The target is a bacterial Stress responsive A/B Barrel Domain protein.

Target sequence: MVNHIVLLKVRANVRPEVVEGLFGELEALRDKIPGITSFTGGPYSGPEGINKGFTHGFIMRFSDAGARDVYMDHPEHEVVKVRLREVLEAGPESLVAFDFEG

Starting nanobody, numbered sequentially along the chain: QVQLVESGGGLVQPGRSLRLSCAASGYTLSDDRNAWYRQAPGKQRELVASISVTGKLTYADSVKGRFTISRDNGKNTVYLQMNSLKPEDTAVYYCNVFFWNYWGQGTQVTVSS

Predicted complex (target, then binder):
């Protein structure tokens, strides 16, 4: 199992339903791309406030590293990535990805 | 600050080779699909070659078998090896990254007798 964790800095003026829709598009990739075993995501809700400016996150899980690599290059994923970029704060610091096995 | 800087262009005779480099700063090239595009005077910019996040390669039909894209992650640099150059390859060559859509300034390649 590979865990693909993504944290996002969504611009303050983006309505919650826009992000919910984008996360729905990411979850729907399970029907289009083989090897996605689960998806969960949502807004930061922690009581500590140590989110470092990241407002949202998701976890996508894969059967193995091969399935994760297929997802990374998949055209359906790239379409959703572009739409996700459009709601982020400008620049590469608005997205961080962290992958681990387990 | 993200910068993409192309180098290695120049004037060469038909049949010769050039190697273009695109060095990135402020951005890790291996996190994204990288591409070489070219634009000849009076023509639209066209894709020449790309390398995906996982290292899969794509080439325009007009350059297959002659050009090779590669990436050196340790140097954070993407290359275009251009062999058997033709006058039709004359263009400004641009380096691009897909997700954040950053572009270099371009490097001129001129293939002429």

All structures and binding outcomes here are computed predictions, and none comes from an assay.

Thr54→Tyr/Phe99→Leu is predicted to weaken binding sharply. In the starting design, the first incumbent, CDR2's Thr54 rests against target Asp69 and Asp73 and hydrogen-bonds to the latter. CDR3's Phe99 lies against target Lys81, Arg85 and Leu95, with a backbone hydrogen bond to Arg85. The variant cannot be placed reliably, and the loss cannot be assigned to either edit.

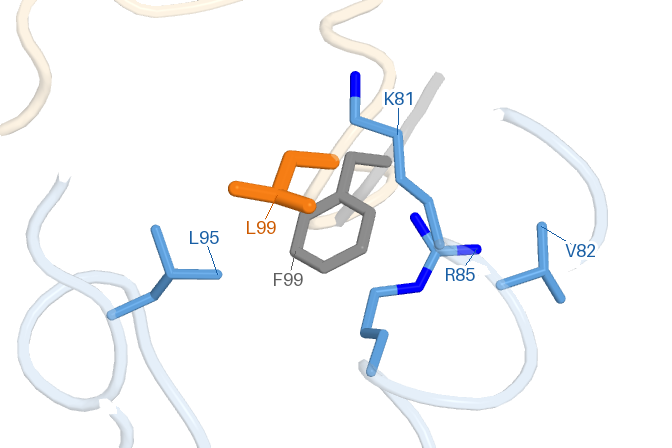
Phe99→Leu beside target Lys81, Val82, Arg85 and Leu95, with the old side chain gray, the new one orange and target residues blue. Each close-up shows one of several predicted models, with close polar atoms joined by dashes; a bond that most other predictions lack is treated as absent in the text.

Thr54→Ala/Lys56→Ser on the target: probable impairment. Alanine lacks the hydroxyl that Thr54 can offer target Asp73, while serine replaces a CDR2 lysine that only grazes the same aspartate. The binding pose is uncertain, so any new contacts are unknown.

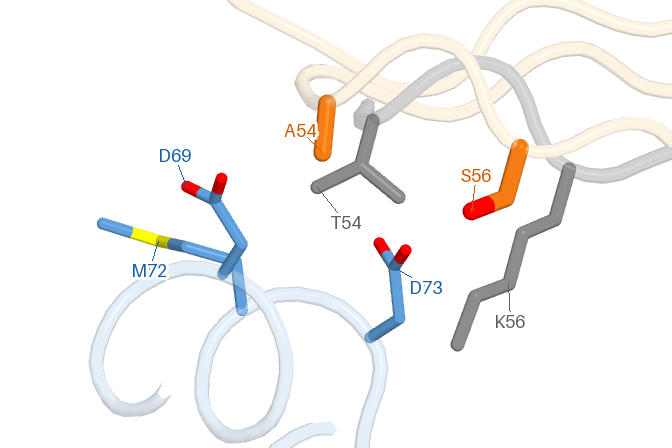
Thr54→Ala/Lys56→Ser near target Asp69, Met72 and Asp73.

With Thr54→Ala alone in place, the target is predicted to be engaged worse than by the incumbent. Again no dependable pose emerges. This edit is enough to hurt without any change at binder position 56, suggesting that the starting CDR2 relies on the threonine's hydrogen bond to target Asp73.

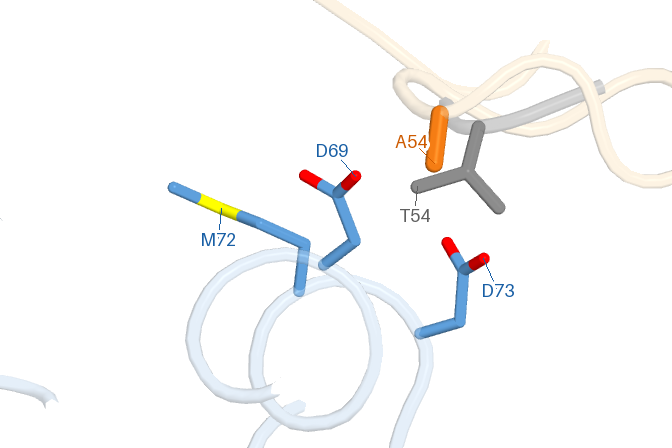
Thr54→Ala near target Asp69, Met72 and Asp73.

The Thr54→Ile/Phe98→Ser/Phe99→Met variant is set against the incumbent, and its predicted binding is far inferior. Isoleucine removes the same hydroxyl, and both CDR3 rings go, including that of Phe98, which covers target Glu78 and Val82. A small polar serine seems a poor partner for that valine, but with several edits and an unresolved pose, the cause stays open.

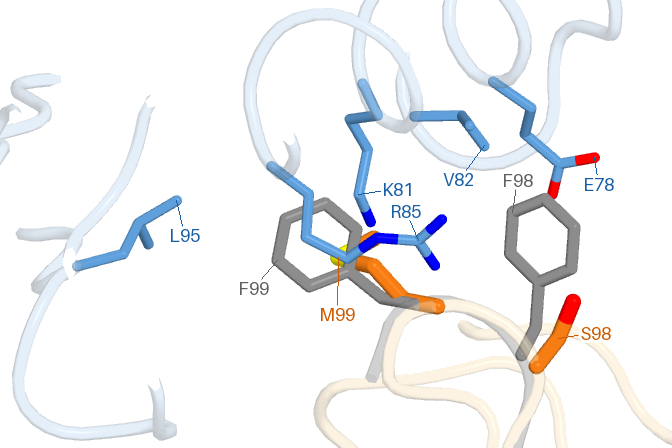
Phe98→Ser/Phe99→Met laid onto the incumbent's pose, with target Glu78, Lys81, Val82, Arg85 and Leu95.

Arg33→Pro/Asn101→Ser greatly weakens predicted binding. Arg33 in CDR1 forms a salt bridge with target Glu78, whereas Asn101 in CDR3 merely brushes target Arg85. Proline removes the charge and constrains the backbone, making it the likelier culprit, though the edits are not separated and the variant has no reliable placement.

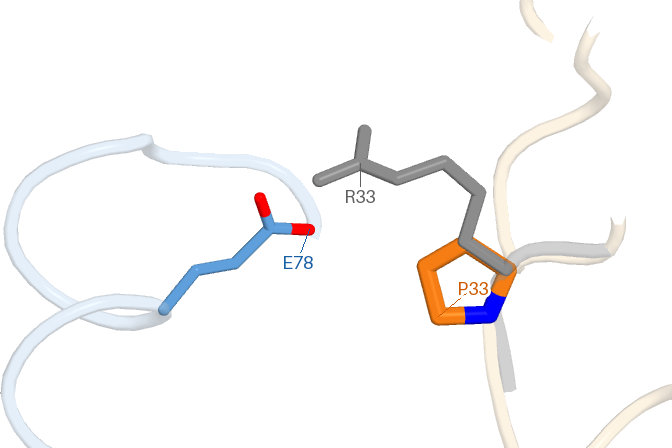
Arg33→Pro laid onto the incumbent's pose, with target Glu78.

Ser52→Glu on the target: probable severe impairment. Ser52 in CDR2 hydrogen-bonds to target Asp73. Glutamate puts a longer, negatively charged side chain beside that carboxylate, so repulsion or crowding may explain why no convincing complex is modelled.

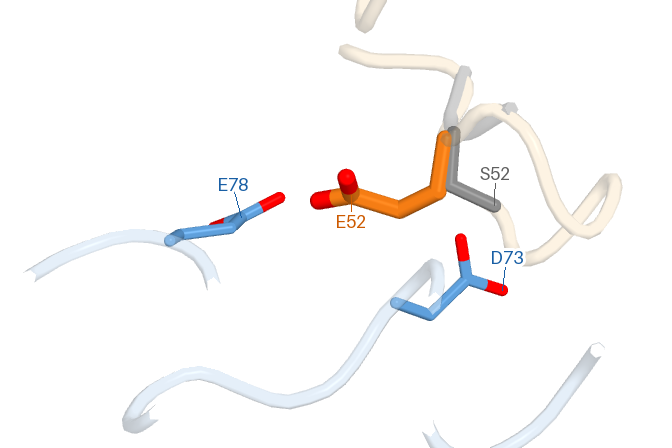
Ser52→Glu laid onto the incumbent's pose, with target Asp73 and Glu78.

With Ser52→Gly/Phe99→Leu in place, the target is predicted to be engaged better than by the incumbent. Glycine gives up the serine's hydrogen bond, but the backbone of neighbouring Val53 gains one to target Asp73, perhaps because the loop can settle differently. Leu99 loses touch with target Leu95 yet retains its contacts with Lys81 and Arg85, including the backbone bond. Neither edit can be credited alone, and both carry forward in the new incumbent.

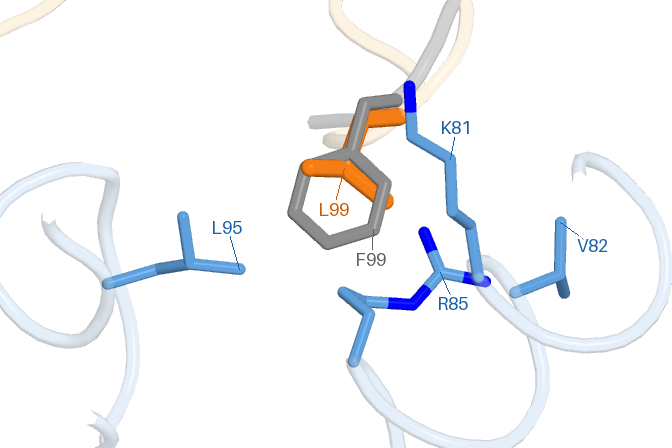
Phe99→Leu beside target Lys81, Val82, Arg85 and Leu95.

The Tyr27→Ser/Gly52→Lys/Gly55→Leu variant is compared with the incumbent, and its computed binding is much poorer. Serine removes the CDR1 ring that lies against target Pro92, while large side chains replace two CDR2 glycines at the edge of target Asp73. Lost packing and a crowded loop are both plausible causes, and the pose is too uncertain to tell them apart.

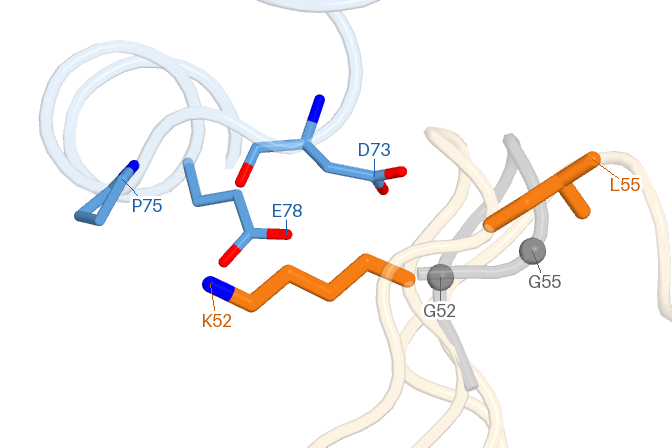
Gly52→Lys/Gly55→Leu laid onto the incumbent's pose, with target Asp73, Pro75 and Glu78.

Leu99→Asp is predicted to weaken binding drastically. An acid might seem a good match for target Lys81 and Arg85, but the variant finds no trustworthy pose. Phenylalanine and leucine both sit comfortably here, which suggests that this CDR3 position uses the hydrocarbon stems of those target side chains rather than their charges.

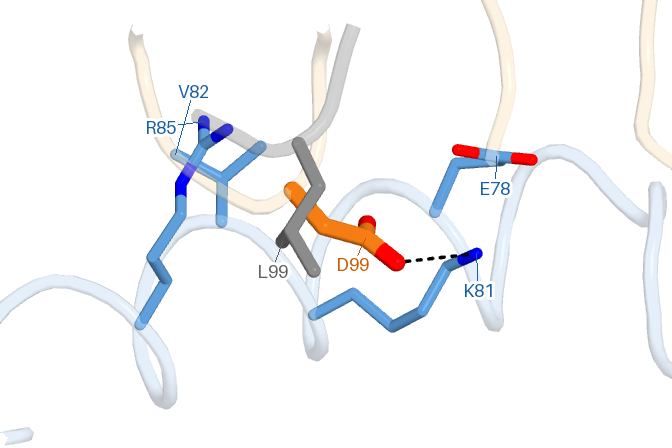
Leu99→Asp among target Glu78, Lys81, Val82 and Arg85.

Arg33→Tyr on the target: probable major impairment. Tyrosine cannot reproduce the arginine's salt bridge with target Glu78, and the binder's placement becomes doubtful. This single edit agrees with the earlier proline variant in pointing to a need for that charge pair.

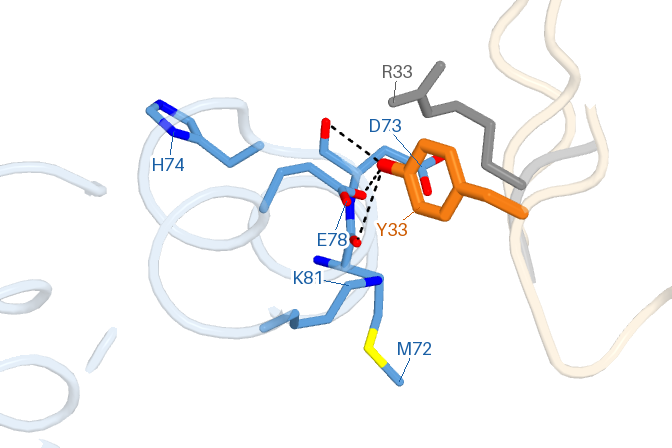
Arg33→Tyr near target Met72, Asp73, His74, Glu78 and Lys81.

With Lys56→Ser in place, the target is expected to be engaged better than by the incumbent. Where lysine hardly reaches target Asp73, serine nestles against it and hydrogen-bonds through both backbone and side chain. The rest of CDR2 follows: Gly55 gains a backbone bond to Asp73, and Thr54 touches target Met72 and bonds to the backbone of target Asp69. The loop seems to close around the aspartate, and this design becomes the incumbent.

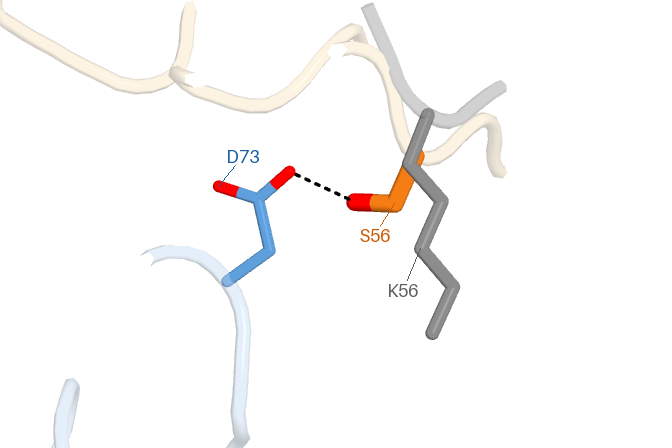
Lys56→Ser beside target Asp73.

The Asn34→Asp/Thr54→Ala/Phe98→Leu variant is set against the incumbent, and its predicted binding is superior. Binder position 34 in CDR1 makes no lasting target contact before or after, and Leu98 covers target Glu78 and Val82 as phenylalanine did. Ala54 loses the threonine's side-chain hydrogen bonds and its contact with target Met72, but stays against Asp69 and keeps a backbone bond to Asp73.

These contacts do not explain the gain, and all three edits carry forward together. Thr54→Ala is harmful in the starting design, so the remodelled loop, with its other bonds to target Asp73, may have made the hydroxyl dispensable.

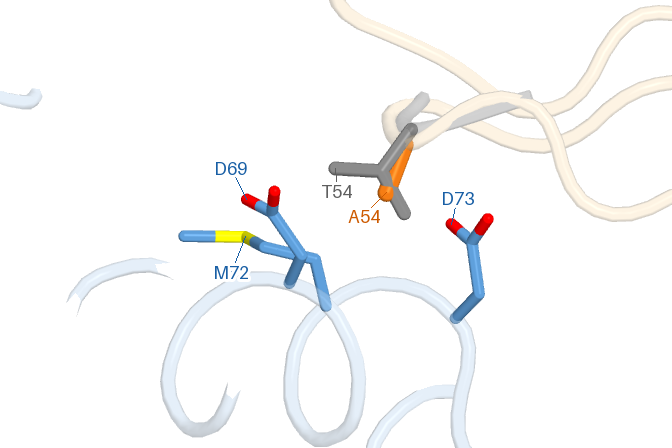
Thr54→Ala near target Asp69, Met72 and Asp73.

Val53→Ile/Leu99→Lys weakens predicted binding by a wide margin. Isoleucine enlarges a CDR2 residue that rests on target Met72 and bonds through its backbone to Asp73. Lysine brings a positive charge up to target Lys81 and Arg85. Repulsion there would fit the apparent preference for a nonpolar residue, but no firm pose is obtained and the isoleucine may contribute too.

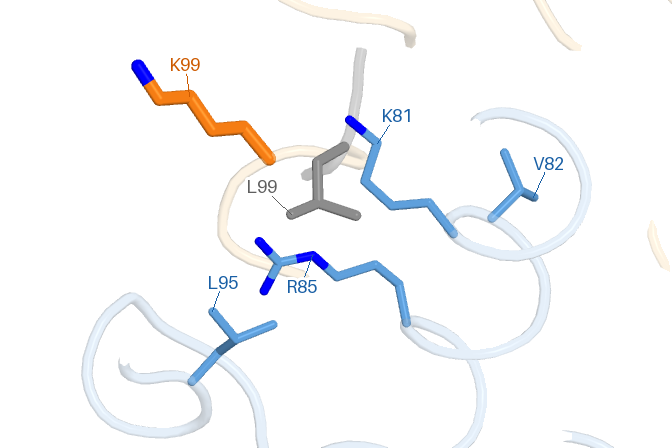
Leu99→Lys beside target Lys81, Val82, Arg85 and Leu95.

Asp31→Pro/Gly55→His on the target: probable heavy impairment. Pro31 in CDR1 skims target Lys81 just as the aspartate does, and His55 keeps the backbone hydrogen bond to target Asp73, so the contacts leave the loss unexplained. Adding a proline and removing a glycine both restrict backbone geometry, and either might strain its loop.

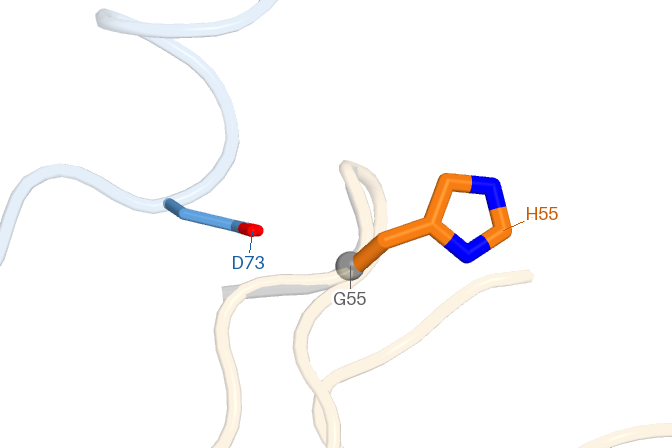
Gly55→His beside target Asp73.

With Ser56→Asp in place, the target is predicted to be engaged far worse than by the incumbent. The serine hydroxyl that bonds to target Asp73 gives way to a carboxylate, and the pose can no longer be trusted. As with glutamate at binder position 52, like charges probably repel.

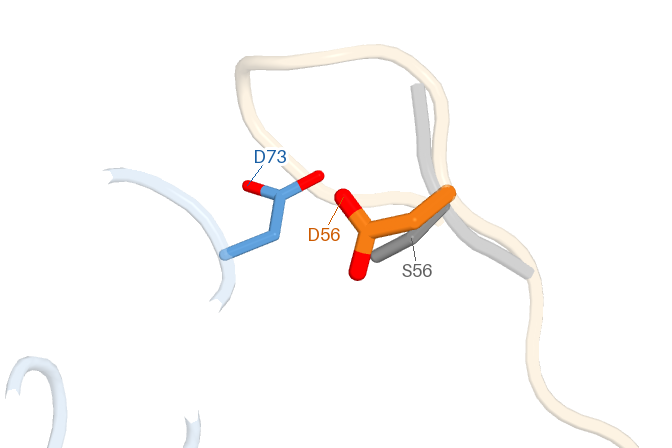
Ser56→Asp laid onto the incumbent's pose, with target Asp73.

The Leu99→Val variant is measured up against the incumbent, and its modelled binding is essentially indistinguishable. Valine still lies against target Lys81 and Arg85, although the backbone hydrogen bond to Arg85 disappears. Nonpolar contact seems to matter more here than that bond or the exact size of the side chain. The incumbent keeps leucine.

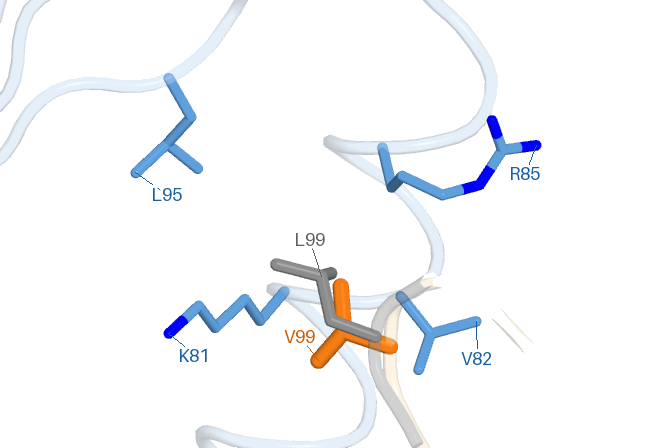
Leu99→Val beside target Lys81, Val82, Arg85 and Leu95.

Tyr102→Ala is predicted to weaken binding. This CDR3 tyrosine only lightly meets target Gly91 and Pro92, and alanine makes no persistent contact. Elsewhere, binder Trp100 loses its contact with target Leu88, while binder Asp32 gains a salt bridge to target Lys81 and binder Leu98 a backbone bond to target Arg85. The tyrosine may help position the tryptophan, a role the new polar contacts apparently cannot make up for.

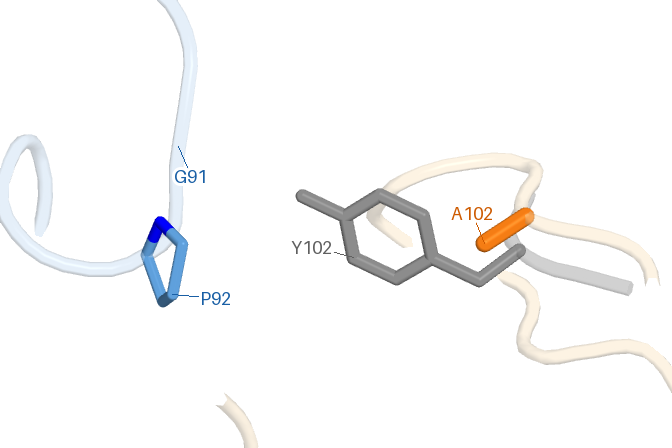
Tyr102→Ala near target Gly91 and Pro92.

Ser56→Arg on the target: probable wash. Arginine keeps the backbone bond and close contact with target Asp73, hydrogen-bonds to that residue's backbone and reaches target Pro75. Binder position 56 thus has room for a long side chain, but with lysine faring worse than serine, positive charge alone seems to bring no advantage. Serine is retained.

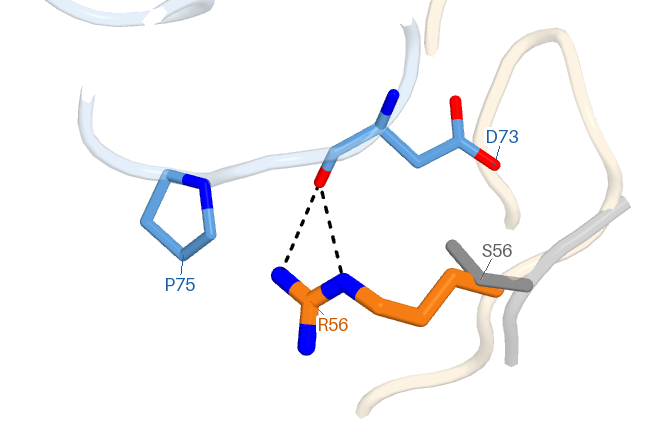
Ser56→Arg beside target Asp73 and Pro75.

The best design overall carries Asn34→Asp/Ser52→Gly/Thr54→Ala/Lys56→Ser/Phe98→Leu/Phe99→Leu. Its interface is modelled with confidence, and its predicted binding is far better than that of the starting nanobody.

Final sequence: QVQLVESGGGLVQPGRSLRLSCAASGYTLSDDRDAWYRQAPGKQRELVASIGVAGSLTYADSVKGRFTISRDNGKNTVYLQMNSLKPEDTAVYYCNVLLWNYWGQGTQVTVSS

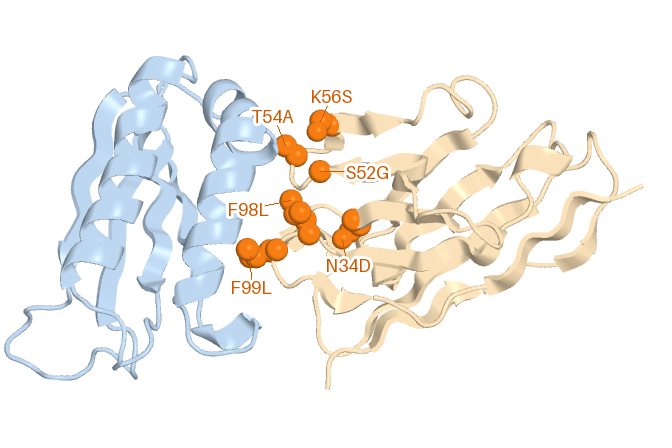
The whole final complex, with the target pale blue, the binder pale orange and side chains that differ from the start as orange spheres.

The predictions favor a compact CDR2 wrapped around target Asp73, with the backbone of binder residues 53 to 56 supplying hydrogen bonds. Glycines at 52 and 55 and serine or arginine at 56 suit this arrangement, while Val53 meets target Met72 and Ala54 meets target Asp69. Alanine at 54 is tolerated only in the remodelled design. In CDR1, the models favor keeping Arg33 paired with target Glu78, and Tyr27 remains against target Pro92.

In CDR3, they favor nonpolar side chains: leucine or phenylalanine at 98 over target Glu78 and Val82, and leucine or valine at 99 against target Lys81 and Arg85. Trp100, never varied, spans target Arg85, Leu88, Gly91 and Pro92, and Tyr102 is worth keeping despite its slight direct contact. The clearest things to avoid are acids at binder positions 52 and 56, loss of Arg33 and an acid at 99. Lysine at 99, bulky residues at 52 and 55 and prolines in CDR1 are also disfavored, though they are seen only alongside other edits.